The starting design is a 124-residue nanobody set against a single-stranded DNA-binding protein from Eubacteriales. All structures and outcomes here are computed predictions, and none has been tested in the laboratory.

Target sequence: MINRLNFEGYIEKIIFRNSQVVKFTVVNQVKGKTKKITATLFNRDDLVMLFNSVDNLLGRLVVVMGEIYEQNYKDKKTNEWINTYCVQVDKIVER

Starting nanobody: QVQLVESGGGLVQAGDSLTLSCAASGRTISTYAMGWFRQHPGKEREFVASITARGRSTYYADSVKGRFTISRDDVKNMVYLQMNSLKPEDTAVYYCAALYILADGDSYTQKTYWGQGTQVTVSS

Folding the sequences together gives this model.
Amino acid sequence: MINRLNFEGYIEKIIFRNSQVVKFTVVNQVKGKTKKITATLFNRDDLVMLFNSVDNLLGRLVVVMGEIYEQNYKDKKTNEWINTYCVQVDKIVER
Amino acid sequence: QVQLVESGGGLVQAGDSLTLSCAASGRTISTYAMGWFRQHPGKEREFVASITARGRSTYYADSVKGRFTISRDDVKNMVYLQMNSLKPEDTAVYYCAALYILADGDSYTQKTYWGQGTQVTVSS
């Protein structure tokens, strides 16, 4: 079974970061339509230098590569479960 | 293809300081993220320190924070690790690493290049 996503876009902002994970948005625009994904990069041994590079890539055109995964959380204001999809990144290439 | 050669390792006493050097050749390193890793006997390589392209940000493993300093000299094509207040637990083979993430035409390559390592031994 194949679960691979390649998304070309600009790294827009870091929405969450600690010592173990960075979450950031990637945006592109095709024919006036804005597309945005949330990407997650874990601080694994084989990815640590990439993990540390994300700040340096803010605003840059990249291709993020990884697998899609489901992420669920409870919205504190509405007390409702939110189901979202994110990309677990294992590769970033700057264009 | 970049080639990396570490130097400056050796035998020192606990509490001593030591500076490791990493000489890069084949390509300039200015656009590479650079780092140091170490490997204790019988264990996998572990992260020590990294510095982003053009020296904008540095990162350290908790075990070395405050004692080790990574730096780069892009003119000389060199990366350094200043190690102060060395402990026996710092005994390891230290490796220089370079991360390349730029697209090359239609090729989307993320690749890490490694040196051969230099031994650091800290006696109590």

Residues are numbered sequentially along each chain, not by an antibody scheme. The nanobody's framework residues Phe37 and Phe47 rest on a target helix at Val48, while CDR2 meets the target's Asn52 and Asn56. CDR3 reaches from Met49 and Leu50 of that helix to the target's last strand, where it hydrogen-bonds to the backbone. Each mutant is compared with the parent sequence, meaning the best design so far.

## L99I

L99I is predicted to destabilize the complex severely. The parent's Leu99, in CDR3, packs against the target's Met49 and Leu50, but the mutant has no reliable pose. Isoleucine is just as hydrophobic and branches nearer the backbone, which suggests that shape matters here.

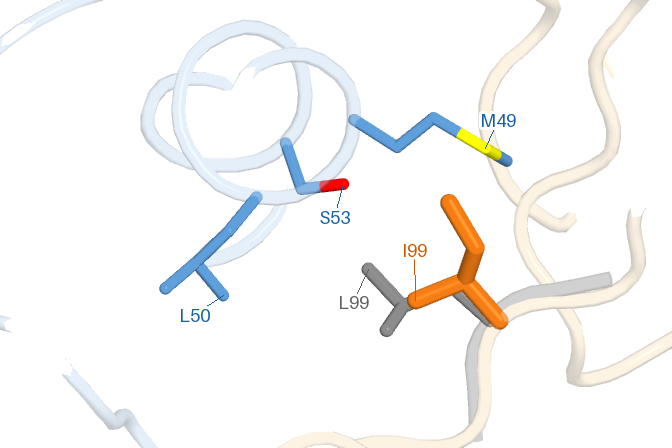
L99I overlaid on the parent's pose near target Met49, Leu50 and Ser53, with the old side chain gray, the new one orange and target residues blue. Dashes in these pictures mark polar contacts in a single prediction; some don't hold up in repeat predictions, and the text doesn't count them.

## S50V

With S50V, computed binding drops sharply. Ser50 of CDR2 hydrogen-bonds to the target's Asn52. Valine cannot make that bond and adds bulk beside a polar amide, either of which may explain why the mutant cannot be placed with confidence.

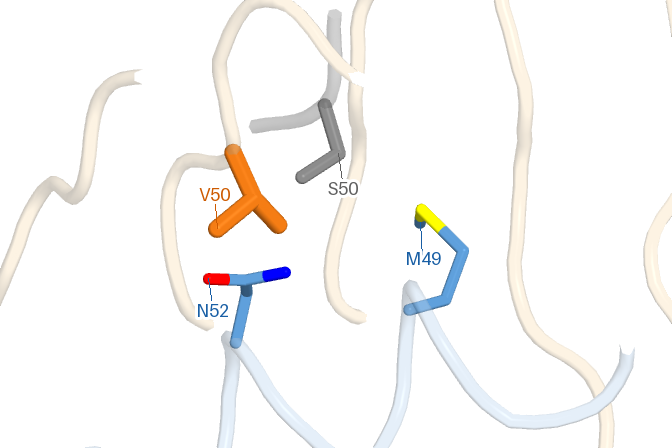
S50V beside target Met49 and Asn52.

## L99S

The L99S mutant is predicted to bind far worse. Serine is too small and polar to cover the target's Met49 and Leu50 as leucine does, and no convincing pose emerges. Together with the isoleucine result, this implies a need for both nonpolar bulk and the proper shape.

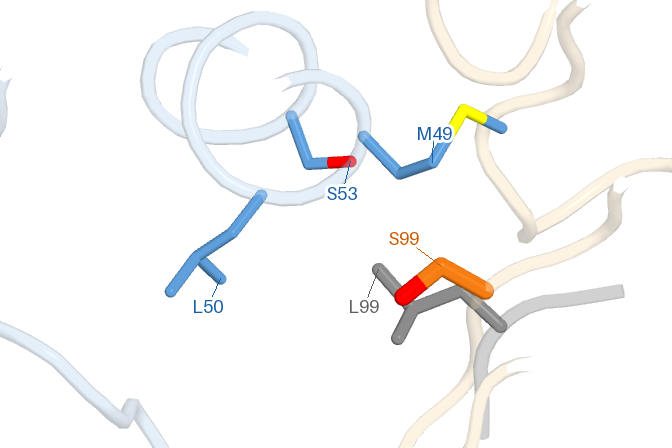
L99S near target Met49, Leu50 and Ser53.

## G55R+R56G

G55R+R56G is predicted to stabilize the complex, and the mutant becomes the parent sequence. The pair shifts an arginine one place along CDR2. Neither original residue has a steady target contact, nor does the new Gly56, while Arg55 just grazes the target's Asp55 and Asn56. Attraction to the aspartate or a changed loop shape might help, but such faint contacts do not settle the cause.

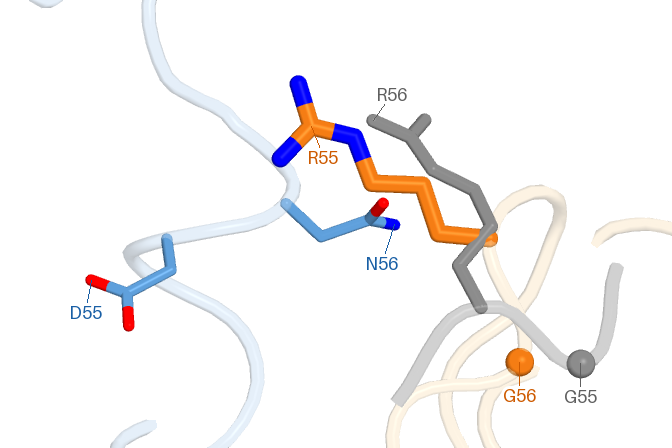
G55R+R56G near target Asp55 and Asn56, with the earlier binder overlaid on the new pose.

## G35K+L99M

G35K+L99M is predicted to be very harmful. In the parent, Gly35 of CDR1 lies at the edge of the target's Met49, which Leu99 covers along with Leu50. The mutant lacks a dependable pose. Lysine may crowd this nonpolar patch, or methionine may fit it poorly; the effects cannot be separated.

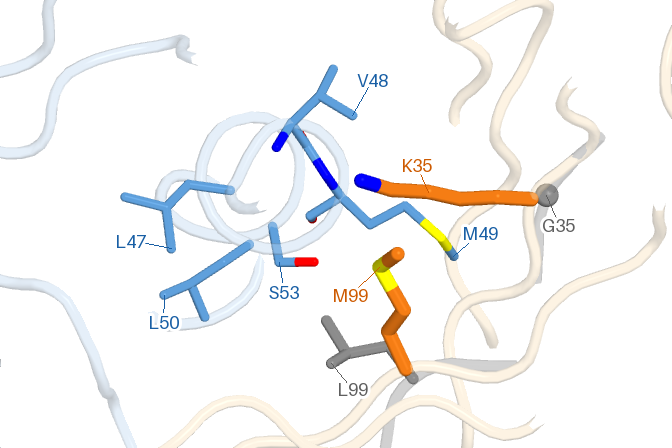
G35K+L99M overlaid on the parent's pose along target Leu47 to Leu50 and Ser53.

## I101K+G105Y

Computed binding falls steeply with I101K+G105Y. Ile101 of CDR3 packs against the target's Leu57 and pairs backbones with its Glu94, while Gly105 only brushes its Arg95. The mutant's placement is uncertain. A charge in a hydrophobic contact and a large ring in place of a flexible glycine are both plausible causes.

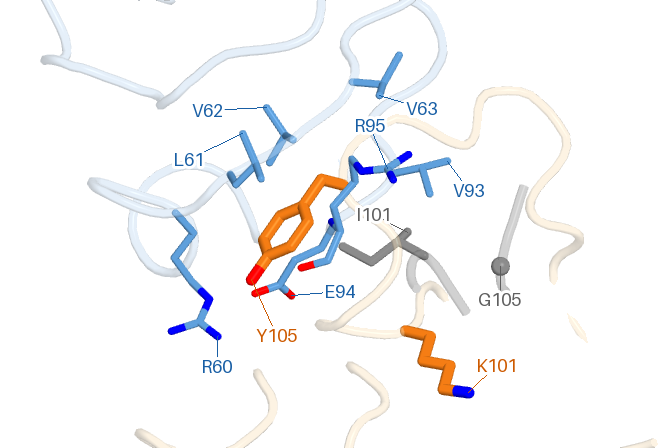
I101K+G105Y overlaid on the parent's pose near target Arg60 to Val63 and Val93 to Arg95.

## R54S

R54S is predicted to destabilize the complex greatly. In the current parent, Arg54 of CDR2 forms a salt bridge with the target's Glu94 and lies against its Arg60, despite their like charges. Serine has neither the reach nor the charge, and no firm pose is found. The arginine's contacts apparently outweigh the nearby repulsion.

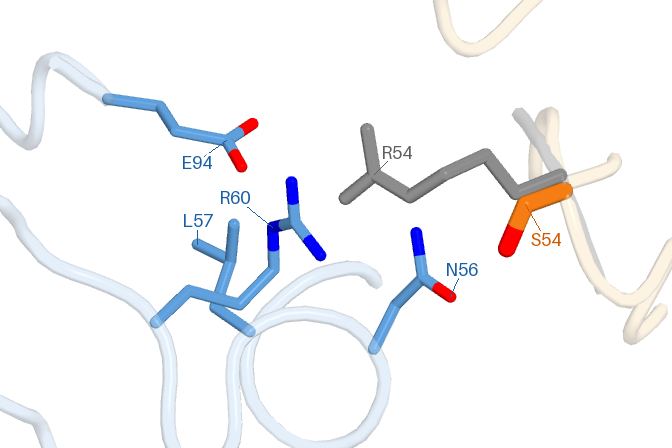
R54S overlaid on the parent's pose among target Asn56, Leu57, Arg60 and Glu94.

## L102Y

The L102Y mutant is predicted to bind better and is carried forward. Leu102 of CDR3 merely packs against the target's Glu94. Tyrosine keeps that packing and adds a hydrogen bond, a likely benefit beside an exposed carboxylate. Elsewhere, the nanobody's Ile101 gains contact with target Leu50, while its Ala103 loses contact with target Arg95.

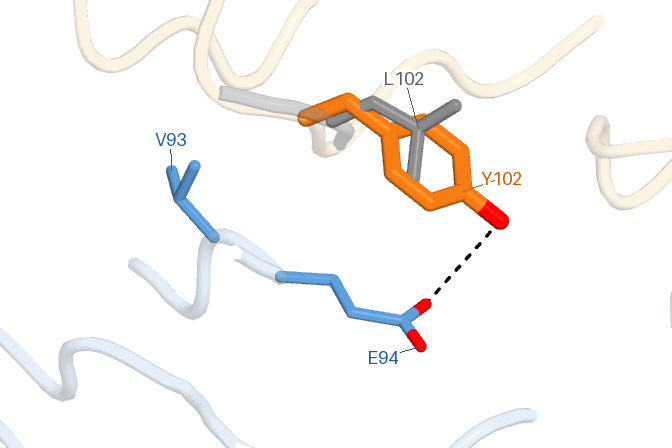
L102Y beside target Val93 and Glu94.

## Y59F

Y59F is predicted to be harmless, but offers no gain and is not kept. Tyr59 of CDR2 packs against the target's Asn52 and hydrogen-bonds to its backbone. Phenylalanine retains only the packing, so the hydroxyl seems to contribute little.

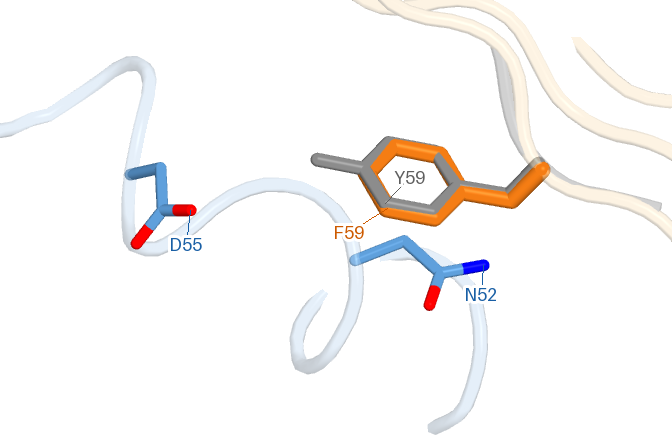
Y59F beside target Asn52 and Asp55.

## R54K+Q110K

R54K+Q110K is predicted to be highly harmful, and the pose becomes unreliable. The parent's Gln110, in CDR3, packs against the target's Leu50 and Lys91 and hydrogen-bonds to the backbone of Asp90 and Ile92. Lysine cannot act as both donor and acceptor like an amide, and it brings a like charge toward Lys91. At nanobody position 54, lysine keeps the charge but may not reproduce arginine's bridge to target Glu94. Either mutation could be responsible.

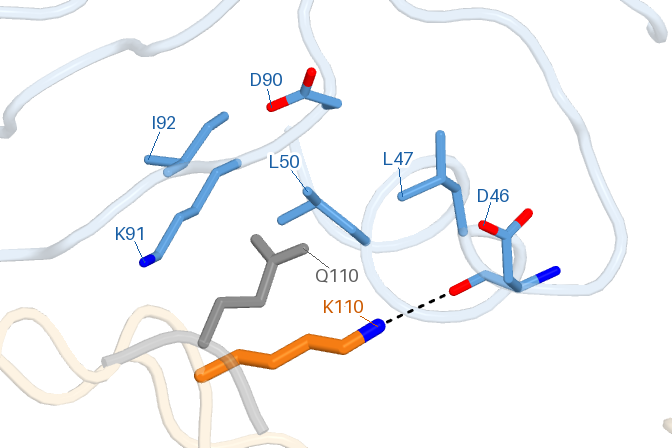
Q110K overlaying the old side chain near target Leu50, Asp90, Lys91 and Ile92.

## A103F

Computed binding goes down a long way with A103F. Like alanine, the new CDR3 residue makes a backbone hydrogen bond with the target's Glu94, and it also packs against target Arg95. These contacts do not explain the loss, but they show that an added contact need not improve a design.

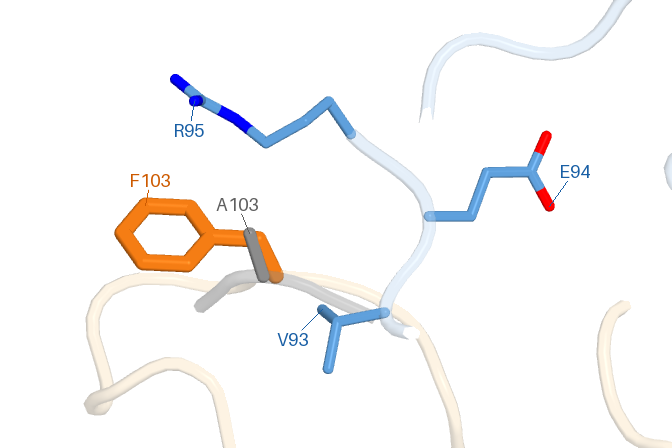
A103F beside target Val93, Glu94 and Arg95.

## T109W

The T109W mutant is predicted to bind worse. Thr109 of CDR3 makes only glancing contact with the target's Val93, and the much larger tryptophan does no more. The extra bulk finds no partner, though why it hurts is unclear.

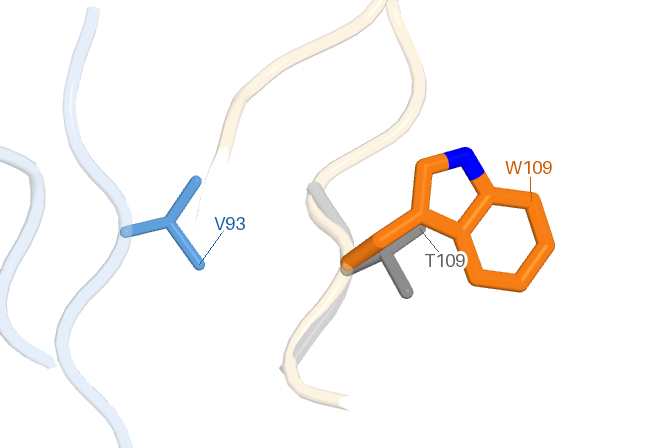
T109W near target Val93.

## A53K

A53K is predicted to be helpful and gives the new parent sequence. This CDR2 position keeps its backbone hydrogen bond to the target's Asn56, and lysine adds a salt bridge to target Glu94, probably the main gain. The nanobody's Arg54 also picks up a hydrogen bond to that asparagine. At the target's Arg95, Ala103 regains its packing and the Gly105 backbone forms a hydrogen bond, while Tyr108 loses its packing.

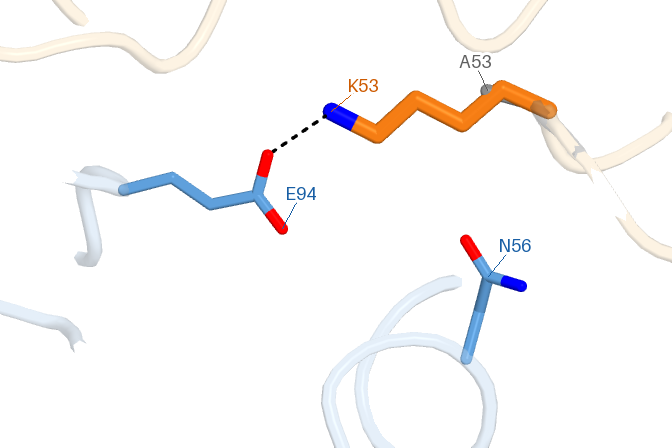
A53K with target Asn56 and Glu94.

## Y108I

With Y108I, computed binding goes down. Tyr108 of CDR3 covers the target's Val63, Met65 and Val93, hydrogen-bonds to its Arg95, and bonds through the backbone to its Lys91. Isoleucine keeps only the packing against Met65 and Val93. This site seems to favor a broad ring with a polar tip.

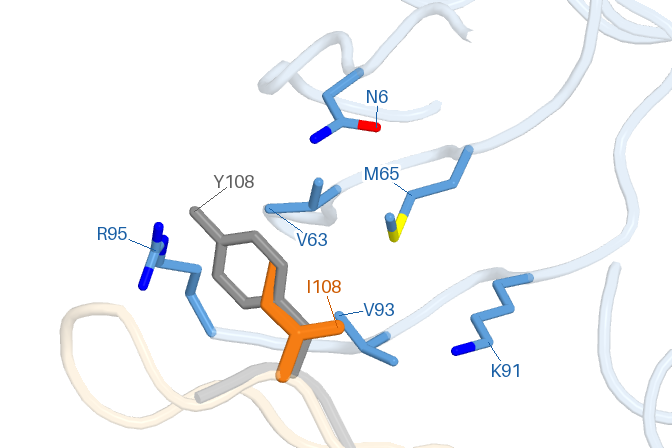
Y108I among target Val63, Met65, Lys91, Val93 and Arg95.

## Y108F+T109S

Y108F+T109S is predicted to destabilize the complex. Phenylalanine preserves the packing against the target's Val63, Met65 and Val93 and touches its Arg95, but the hydrogen bonds to Arg95 and Lys91 disappear. Serine still skims target Val93 but loses threonine's faint contact with Lys91. The missing bonds could explain the decline, though the serine may share the blame.

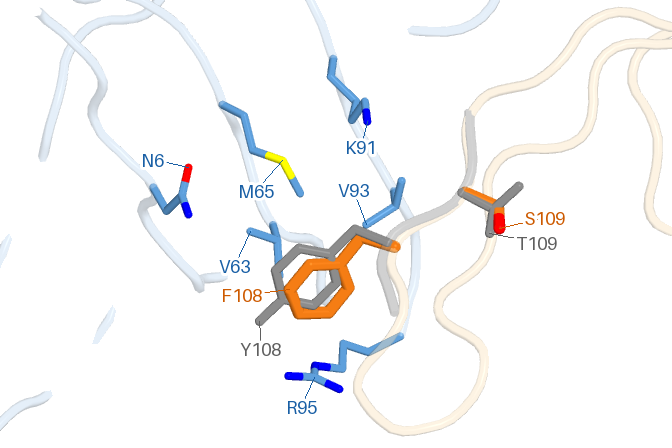
Y108F+T109S near target Val63, Met65, Lys91, Val93 and Arg95.

## T52N

T52N leaves computed binding about the same, and the parent sequence stays. Like threonine, the new CDR2 asparagine packs against the target's Asn56, and it adds hydrogen bonds to the target's Ser53 and the backbone of target Asn52. Meanwhile, the nanobody's Tyr59 trades its bond to that backbone for one to target Asp55. The new bonds may merely replace those these groups would make with water.

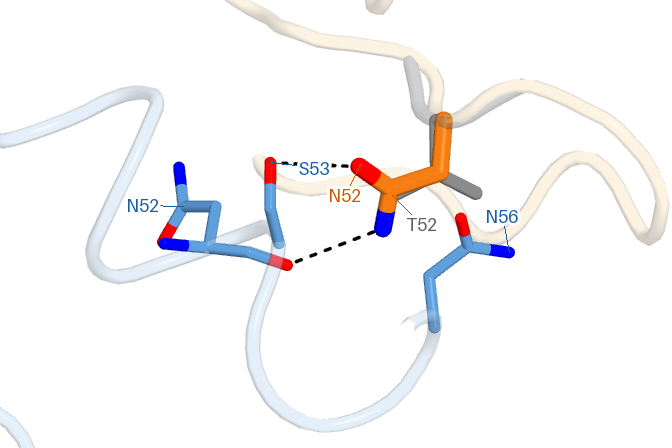
The nanobody's T52N beside target Asn52, Ser53 and Asn56.

## L99F+Y108F

The L99F+Y108F mutant is predicted to bind much worse and has no trustworthy pose. It replaces the leucine that covers the target's Met49 and Leu50 and removes the tyrosine hydroxyl near target Arg95. Y108F was less damaging when paired with T109S, so the ring at position 99 is the likelier culprit, although it is not tested alone.

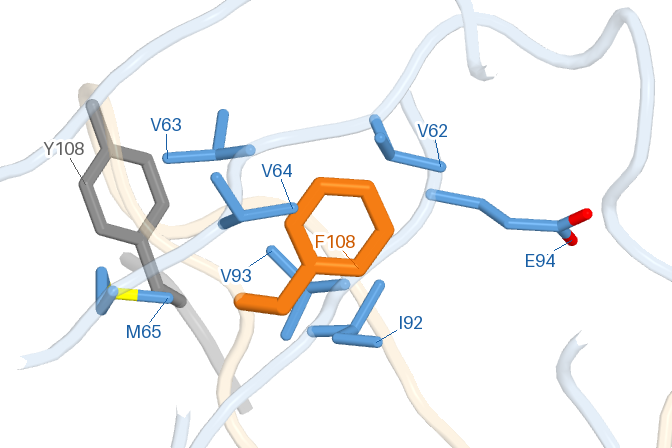
Y108F overlaid on the parent's pose near target Val62 to Met65 and Ile92 to Glu94.

## M34F+Y102W

M34F+Y102W is predicted to be neutral and is not adopted. In CDR1, phenylalanine remains as marginal to the target's Met49 as methionine is. Tryptophan loses tyrosine's hydrogen bond to target Glu94 but packs against both Glu94 and Arg95, while the nanobody's Tyr108 slips off target Val63. The gains and losses may cancel.

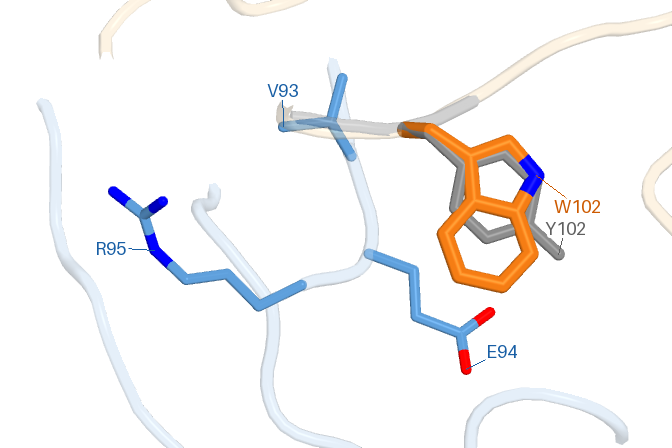
Y102W beside target Val93, Glu94 and Arg95.

## What the predictions favor

The best design carries A53K+G55R+R56G+L102Y. It is predicted to bind far better than the starting design, and its interface is modelled with confidence.

Final nanobody: QVQLVESGGGLVQAGDSLTLSCAASGRTISTYAMGWFRQHPGKEREFVASITKRRGSTYYADSVKGRFTISRDDVKNMVYLQMNSLKPEDTAVYYCAALYIYADGDSYTQKTYWGQGTQVTVSS

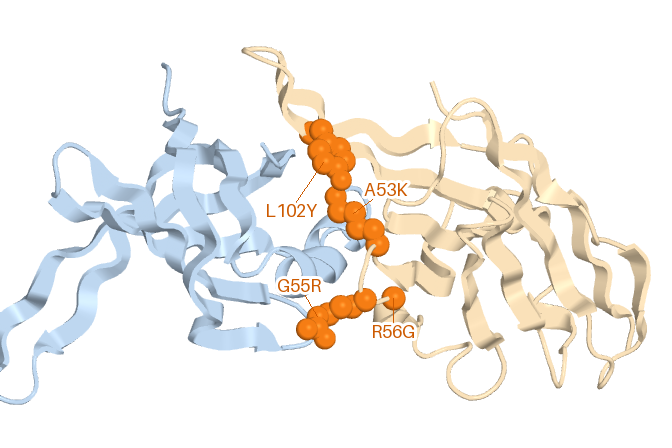
The final complex, with the target pale blue, the nanobody pale orange and side chains that differ from the start as orange spheres.

On the target's helix, the predictions favor closely fitted nonpolar cover of Val48, Met49, Leu50 and Leu57, supplied by the nanobody's Phe37, Phe47, Leu99 and Ile101. Leucine is preferred at position 99, where every mutant fares far worse. The target's Asn52 favors a small hydrogen-bonding partner, the nanobody's Ser50, while positions 52 and 59 allow conservative changes.

The target's Glu94 is the polar center of the site. It favors positive charge from nanobody Lys53 and Arg54, an aromatic neighbor such as Tyr102, and backbone pairing with Ile101 and Ala103. The nanobody's Tyr108 suits the target's Val63, Met65 and Val93 with its ring and Arg95 with its hydroxyl, while Gln110 bonds to the backbone of the last strand. The modelled gains come from adding polar partners around this core and shifting an arginine to position 55. The predictions discourage reshaping Leu99, removing the polar groups at nanobody positions 50, 54 and 108, or placing large rings at 103 and 109. Lysine at 35, 101 or 110 is also suspect, though each appears only alongside another mutation.